# A nanobody against the helices of a DUF1127 protein

One glutamate stood out at this site. It projected from a target helix, and the starting nanobody's CDR2 loop met it with packing and with hydrogen bonds from both backbone and side chain. The target was a DUF1127 domain-containing protein from Rhodobacterales.

Target sequence: MAYYTQSHVASSSLIERALATTAQFLDKAAQRYAKHRVYRETYNELAALGDRDLNDLGLSRAMIRGLALEAAEKFAET

Starting nanobody: QVQLVESGGGLVQAGGSLRLSCAASRRTGDILFMAWFRQAPGKEREFVAKIFSVSGTETYGDSVKGRFTISRDKGKNTVYLQMDSLKPEDTAVYYCAALVLGETGGRVTLKAYWGQGTQVTVSS

Co-folded model of the target and the binder:
């Protein structure tokens, strides 16, 4: 009696856990890709500004990388 | 979409202190940094200080280093500018600014928002 229930439940649980683990991995990979996209796009947008435009924002060219990293981290938190 | 409200300006004697506040409206946590600028009559707007939202890194203009301190109230999108050892040359309208990260059409956008300004007058 119990052997069908116990055996069947154990098999289903392992399959369900394997599927959940795969889904979590794909979700984390997508999040990492999106974070890298935000970094690249923010960097490129800031790098395209002239020196006057950067100065109007209180930035120098040396700050662009740091700000792009901040943007990527901020995006990932949301 | 982001509204910035400055407060704390006024008249103070040279050598005195003032503390400015800037509150961002109840909006997103998309603000990358908040900053202070100032503009005296007949002069170009001058960078004063900024603070990055994630790292908390502070940057100052050369004319205010060692006298002014920027700080923030984490979680409220409010920044402060503590101004010590004030000089008549610090007389200006002080503006709060925020650089905000957004997306338009699936691409990252950056937009600056500015407050209305608060007058600081330092008498000799």

Numbering ran sequentially along each chain, without an antibody scheme, making that glutamate the target's Glu70. Nearby, CDR1 rested on target Leu67, Ala71 and Lys74. The nanobody's framework covered the target loop at Gly58, while CDR3 followed the helical stretch from target Arg37 to Leu46.

All structures and binding outcomes were predictions about the interface, untested by experiment. At each step a script mutated the parent, meaning the best nanobody so far.

## The CDR2 and CDR3 contacts

Step 1 changed Val54 to Thr and Leu99 to Pro. Val54 had lain against target Glu70 and Lys74, its backbone hydrogen-bonded to the glutamate, while Leu99 grazed target Leu57 and Leu67. Computed binding went down, and the variant could not be placed reliably on the target. Threonine may have been too polar, or proline may have distorted the base of CDR3.

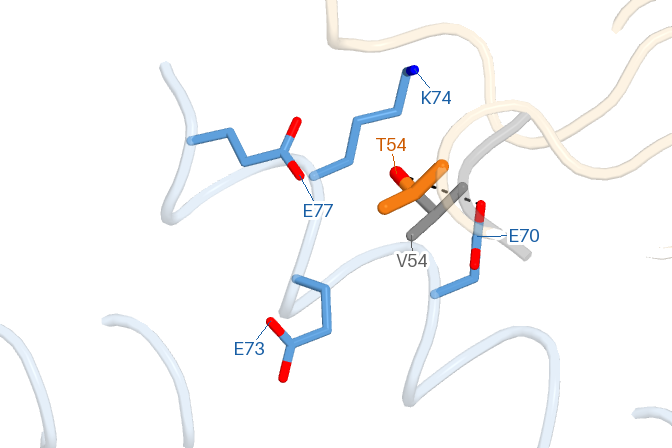
Val54 to Thr, with the old side chain gray, the new one orange, and target Glu70, Glu73, Lys74 and Glu77 blue. Here and below, any dashes link polar atoms that lie close in one sampled model; some don't hold up in repeat predictions, and the text doesn't count them.

Step 2 took two CDR3 leucines, Leu101 to Glu and Leu110 to Ala. The first had touched target Ala71, the second target Thr42 and Leu46. Predicted binding fell, leaving no trustworthy structure. A charge beside a nonpolar surface and a side chain too short to cover its patch were both plausible costs.

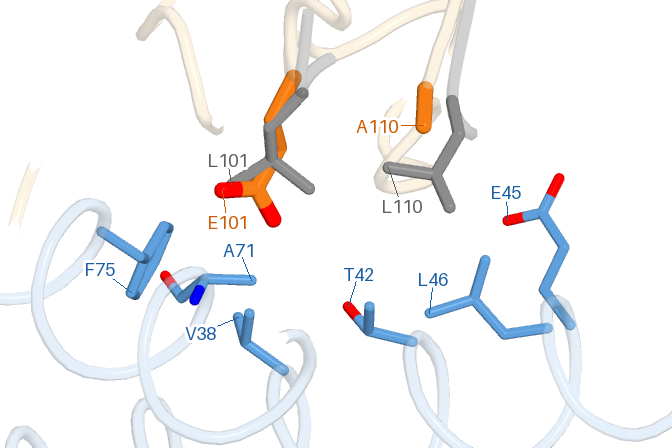
Leu101 to Glu and Leu110 to Ala, laid onto the parent's pose, with target Val38, Thr42, Glu45, Leu46, Ala71 and Phe75.

In step 3, Ser55 to Ala came with Ala112 to Gln. Ser55 had hydrogen-bonded to target Glu70 through both backbone and hydroxyl, and Ala112 had just reached target Leu57. The pair lowered computed binding. The new contacts were uncertain, but alanine had no hydroxyl to offer the carboxylate, which may have contributed.

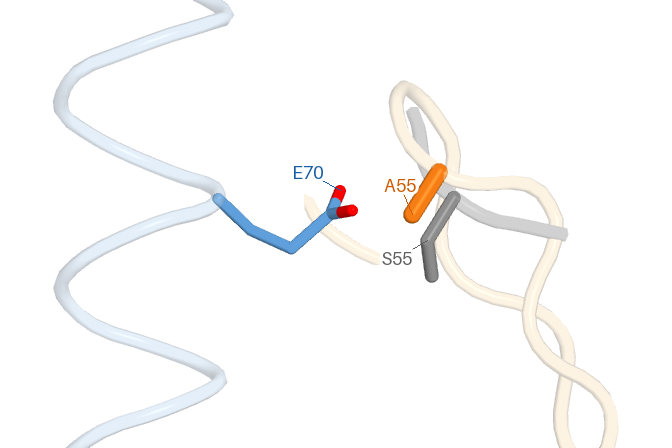
Ser55 to Ala beside target Glu70.

Step 4 combined Phe33 to Met with Gly106 to Pro. The CDR1 ring had covered target Leu59 and Leu67, and the glycine backbone had bonded to target Arg37. Computed binding dropped, with no dependable pose. Flexible methionine perhaps replaced the flat ring poorly, or proline forbade a backbone shape that glycine allowed.

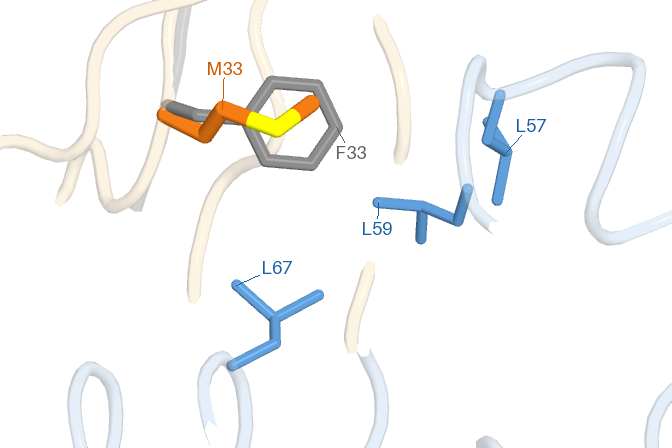
Phe33 to Met among target Leu57, Leu59 and Leu67.

Step 5 made Val54 to Pro and Glu103 to Gln. The valine had supplied a backbone hydrogen bond to target Glu70, the glutamate a salt bridge to target Arg37. Modelled binding went down, and the complex was poorly defined. Either change could have weakened a polar link, since proline lacked the backbone NH and glutamine the charge.

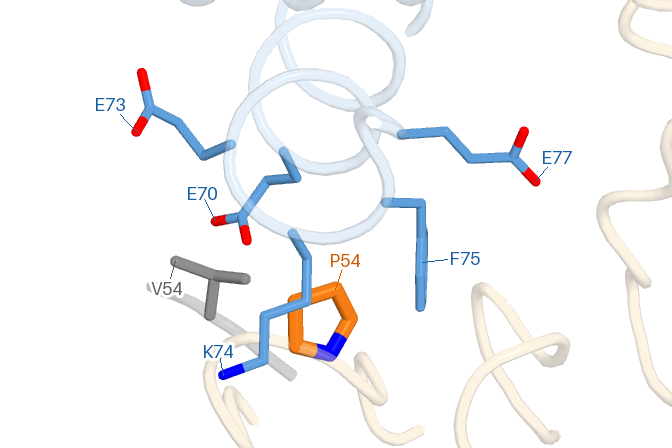
Val54 to Pro near target Glu70, Glu73, Lys74, Phe75 and Glu77.

## CDR1 and the charged rim

Step 6 paired Leu32 to Phe with Arg107 to Ile. Leu32 had nestled among target Leu67, Ala71 and Lys74, whereas Arg107 only brushed target Glu41. Computed binding declined. No reliable pose emerged, so crowding by the larger ring remained a guess, as did any cost of removing a positive charge near an acid.

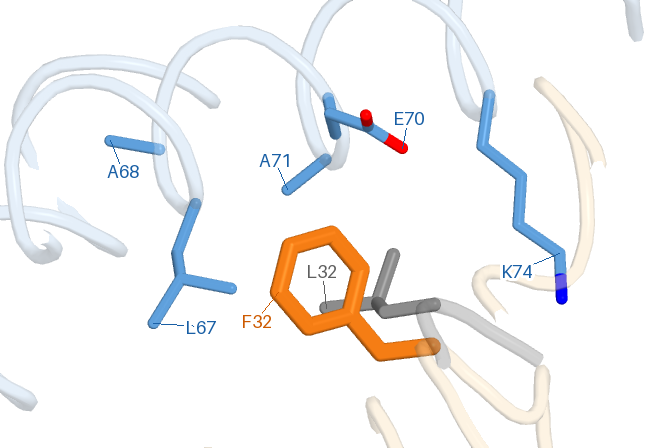
Leu32 to Phe with target Leu67, Ala68, Glu70, Ala71 and Lys74.

Step 7 brought Gly29 to Val and Glu103 to Arg. Gly29 had scarcely met target Lys74, and Glu103 had paired with target Arg37. Predicted binding went down, and the contacts could not be read with confidence. The charge reversal probably exchanged attraction for repulsion, though valine could also have constrained CDR1.

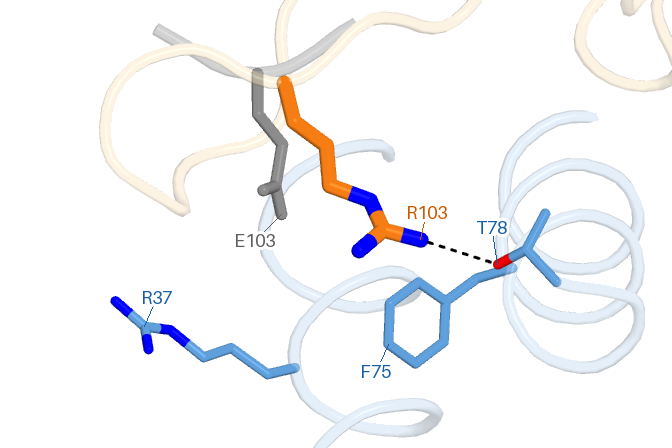
Glu103 to Arg with target Arg37, Phe75 and Thr78.

In step 8 the mutations were Phe52 to Asn and Ala112 to Val. Phe52 had leaned on target Glu70, with Ala112 at the fringe of target Leu57. The result was lower computed binding and an unsettled pose. Asparagine may have offered too little nonpolar surface, or branched valine may have needed too much room.

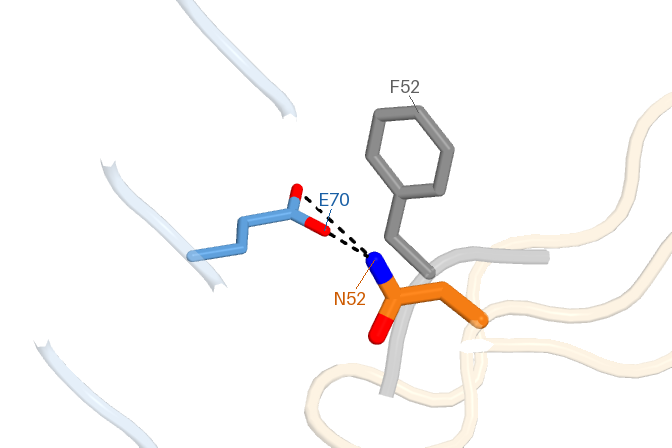
Phe52 to Asn next to target Glu70.

Step 9 changed Ile31 to Phe and Ser53 to Arg. Both had lightly touched target Lys74, and the serine also skimmed target Glu70. Computed binding fell, and no credible arrangement was found. Added bulk was one possible cause, and a positive charge near the target lysine another.

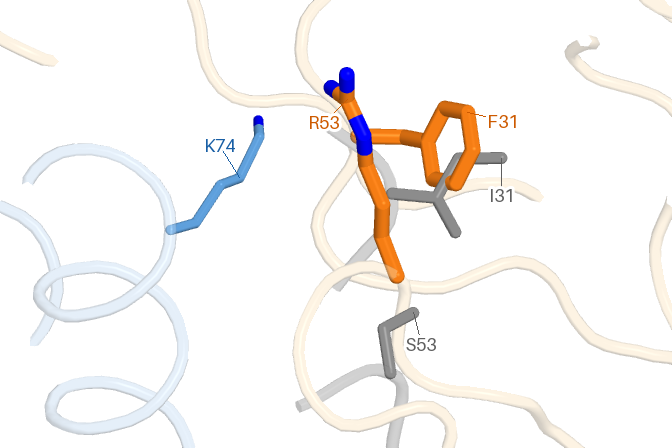
Ser53 to Arg and Ile31 to Phe around target Lys74.

Step 10 tried Ile31 to Met with Arg107 to Tyr, at positions in only glancing contact with target Lys74 and Glu41, respectively. Binding went down in the prediction, which gave no firm pose. Such faint original contacts did not explain the loss.

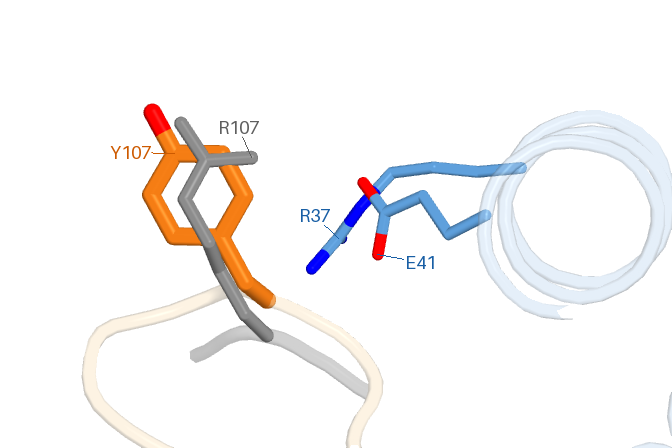
Arg107 to Tyr beside target Arg37 and Glu41.

## The helix faces at target Glu41 and Glu70

Step 11, still on the starting design, altered neighbours: Val108 to Pro and Thr109 to Val. Val108 had sat on target Val38 and Glu41, with a backbone hydrogen bond to the latter, and Thr109 had grazed target Glu45. Computed binding decreased. The placement was doubtful, but proline's inability to donate a backbone hydrogen bond offered a likely reason.

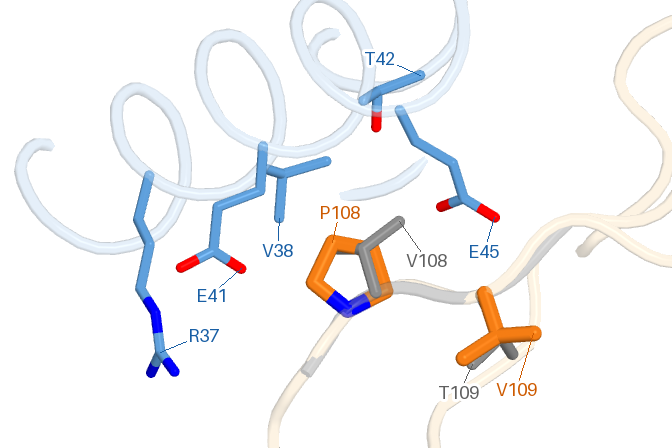
Val108 to Pro and Thr109 to Val along target Arg37, Val38, Glu41, Thr42 and Glu45.

Step 12 joined Phe52 to Leu with Val108 to Ile. The ring had rested on target Glu70, the valine on target Val38 and Glu41. Computed binding went up sharply, and this variant became the parent. Both new residues kept those contacts, including the backbone bond to Glu41. Elsewhere, binder Ser53 gained a backbone hydrogen bond to target Glu70 and binder Arg107 a salt bridge to target Glu45, while binder Leu32 lost its packing against target Lys74. The smaller leucine may have let CDR2 settle around the glutamate, although the effects of the two mutations could not be separated.

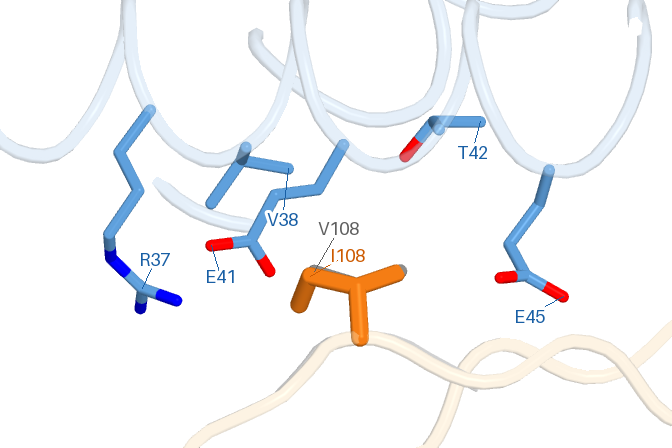
Val108 to Ile facing target Arg37, Val38, Glu41, Thr42 and Glu45.

## Around target Lys74 and along CDR3

Step 13 introduced Asp30 to Gln and Gly106 to Ala. Asp30 had hardly reached target Lys74, and the backbone of Gly106 had bonded to target Arg37. Against the new parent, computed binding went down. Gln30 lay against target Lys74 and Thr78, and Ala106 kept the bond, so the contacts gave no clear explanation.

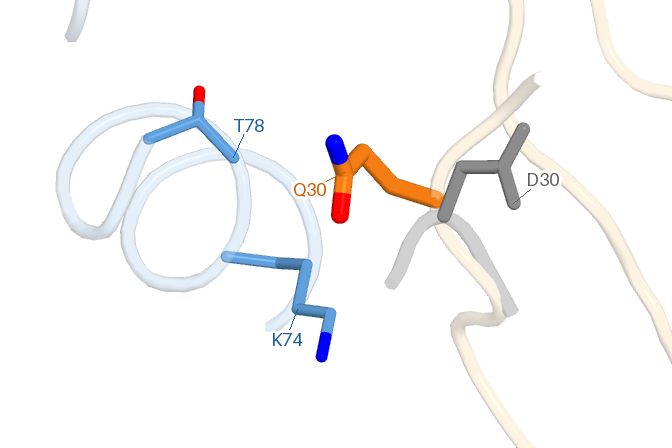
Asp30 to Gln near target Lys74 and Thr78.

Step 14 combined Ile31 to Tyr with Leu110 to Gly. Ile31 had brushed target Lys74, and Leu110 had covered target Thr42 and Leu46. Predicted binding fell steeply, with no dependable complex. Glycine probably left that patch bare and loosened CDR3, consistent with the earlier alanine, though both truncations came with another mutation.

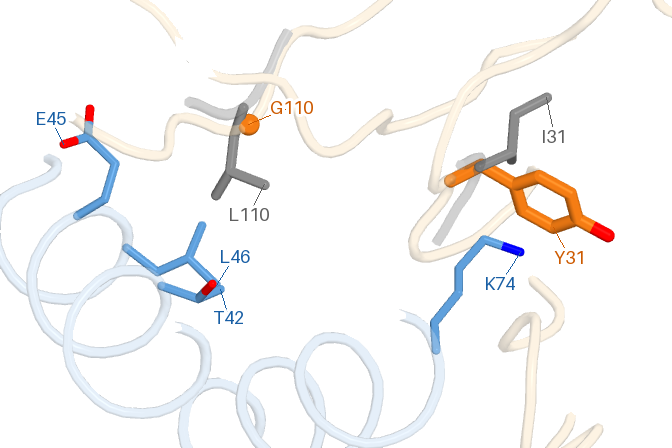
Leu110 to Gly and Ile31 to Tyr with target Thr42, Glu45, Leu46 and Lys74.

Step 15 made Asp30 to Ala and Thr57 to Ile. The aspartate had been at the edge of target Lys74, and the threonine had no persistent target contact. Computed binding rose, and both mutations were carried forward. Ala30 packed against Lys74, while Ile57 still had no steady partner on the target. A small methyl group may have suited the lysine's hydrocarbon stem. Yet glutamine had also reached that lysine in a losing variant, so contact alone was no guarantee, and Ile57 might have helped indirectly.

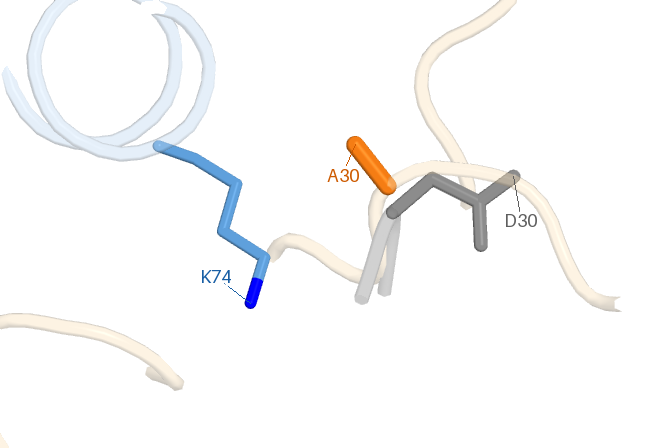
Asp30 to Ala beside target Lys74.

Step 16 changed Leu32 to Asp and Val54 to Arg. In this parent, Leu32 touched target Leu67, Ala71 and, once more, Lys74. Val54 lay across target Glu70, Glu73 and Lys74, with its backbone bond to Glu70. Computed binding dropped a long way, and the pose became unreliable. Burying aspartate against a largely nonpolar patch was probably costly, and arginine may have fitted poorly despite the nearby acids.

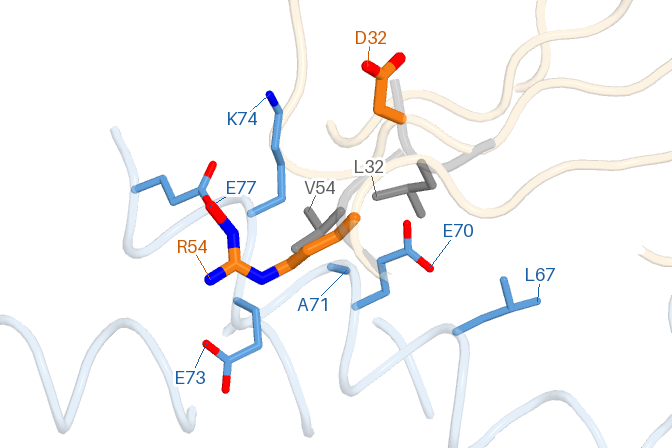
Val54 to Arg and Leu32 to Asp with target Leu67, Glu70, Ala71, Glu73, Lys74 and Glu77.

Step 17 paired a reversion, Ile108 to Val, with Lys111 to Pro. Ile108 had touched target Val38 and Glu41, bonding to the latter through its backbone, while Lys111 had no lasting target contact. Modelled binding went up, making this the parent. Val108 kept those contacts and added target Thr42, and Pro111 made no steady contact. Binder Leu101 now reached target Val38 and Phe75, although binder Phe33 lost target Leu59. Proline may have stiffened CDR3 in a useful shape, but it was never tested alone. The result also suggested that isoleucine had not been essential to the earlier gain.

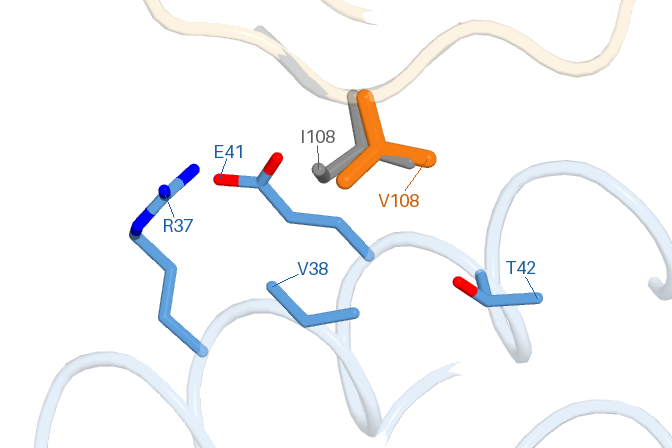
Ile108 to Val against target Arg37, Val38, Glu41 and Thr42.

Step 18 brought Leu32 to Pro and Val54 to Tyr. The leucine had contacted target Leu67, Ala71 and Lys74, the valine target Glu70, Glu73 and Lys74. Computed binding went down by a wide margin. Pro32 touched target Glu70 and Ala71, while Tyr54 kept the backbone bond to Glu70 but packed along target Glu73, Lys74 and Glu77. Binder Phe33 regained target Leu59. Binder Ser53 met Lys74 but lost its bond to Glu70, binder Phe47 left target Gly58, and binder Arg72 came close to the like-charged Lys74. Such scattered changes suggested that the whole nanobody had shifted into a poorer fit.

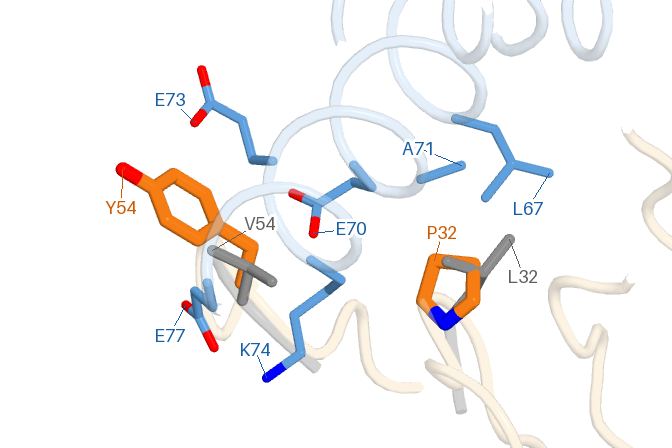
Val54 to Tyr and Leu32 to Pro with target Leu67, Glu70, Ala71, Glu73, Lys74 and Glu77.

## The whole interface

The best design came from step 17, with a confidently predicted interface and computed binding far above the start. It carried Asp30 to Ala, Phe52 to Leu, Thr57 to Ile and Lys111 to Pro, with valine restored at position 108.

Final nanobody: QVQLVESGGGLVQAGGSLRLSCAASRRTGAILFMAWFRQAPGKEREFVAKILSVSGIETYGDSVKGRFTISRDKGKNTVYLQMDSLKPEDTAVYYCAALVLGETGGRVTLPAYWGQGTQVTVSS

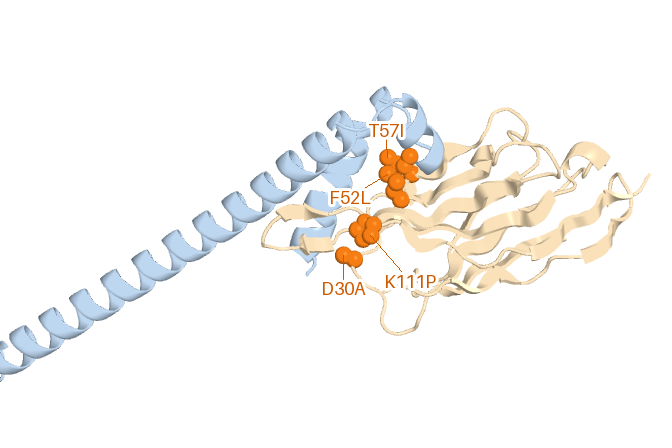
The final complex, with the target pale blue, the binder pale orange and side chains that differed from the start as orange spheres.

The predictions favored a compact CDR2 around target Glu70, with backbone hydrogen bonds from binder residues 53 to 55, a hydroxyl at Ser55, and aliphatic packing from Leu52 and Val54. They also favored nonpolar cover for the helices: binder Leu32 and Phe33 around target Leu67, binder Leu101 among target Val38, Ala71 and Phe75, and binder Val108 and Leu110 along target Val38 to Leu46.

Polar links framed that packing. The binder's acidic Glu103 and its Gly106 backbone held target Arg37, and its Val108 backbone held target Glu41. Framework Phe37, Phe47 and Lys50 met the target around Gly58 but were never varied. Ala30, Ile57 and Pro111 accompanied predicted gains from positions that had made little or no contact.

Because mutations always came in pairs, the warnings remained inferences. The predictions disfavored variants that charged or shortened the binder's contact leucines, removed the acid at 103, enlarged positions 31, 32, 53 or 54, or put proline where the backbone bonded to the target. They favored keeping those bonds within reach, with moderately sized nonpolar side chains packed around them.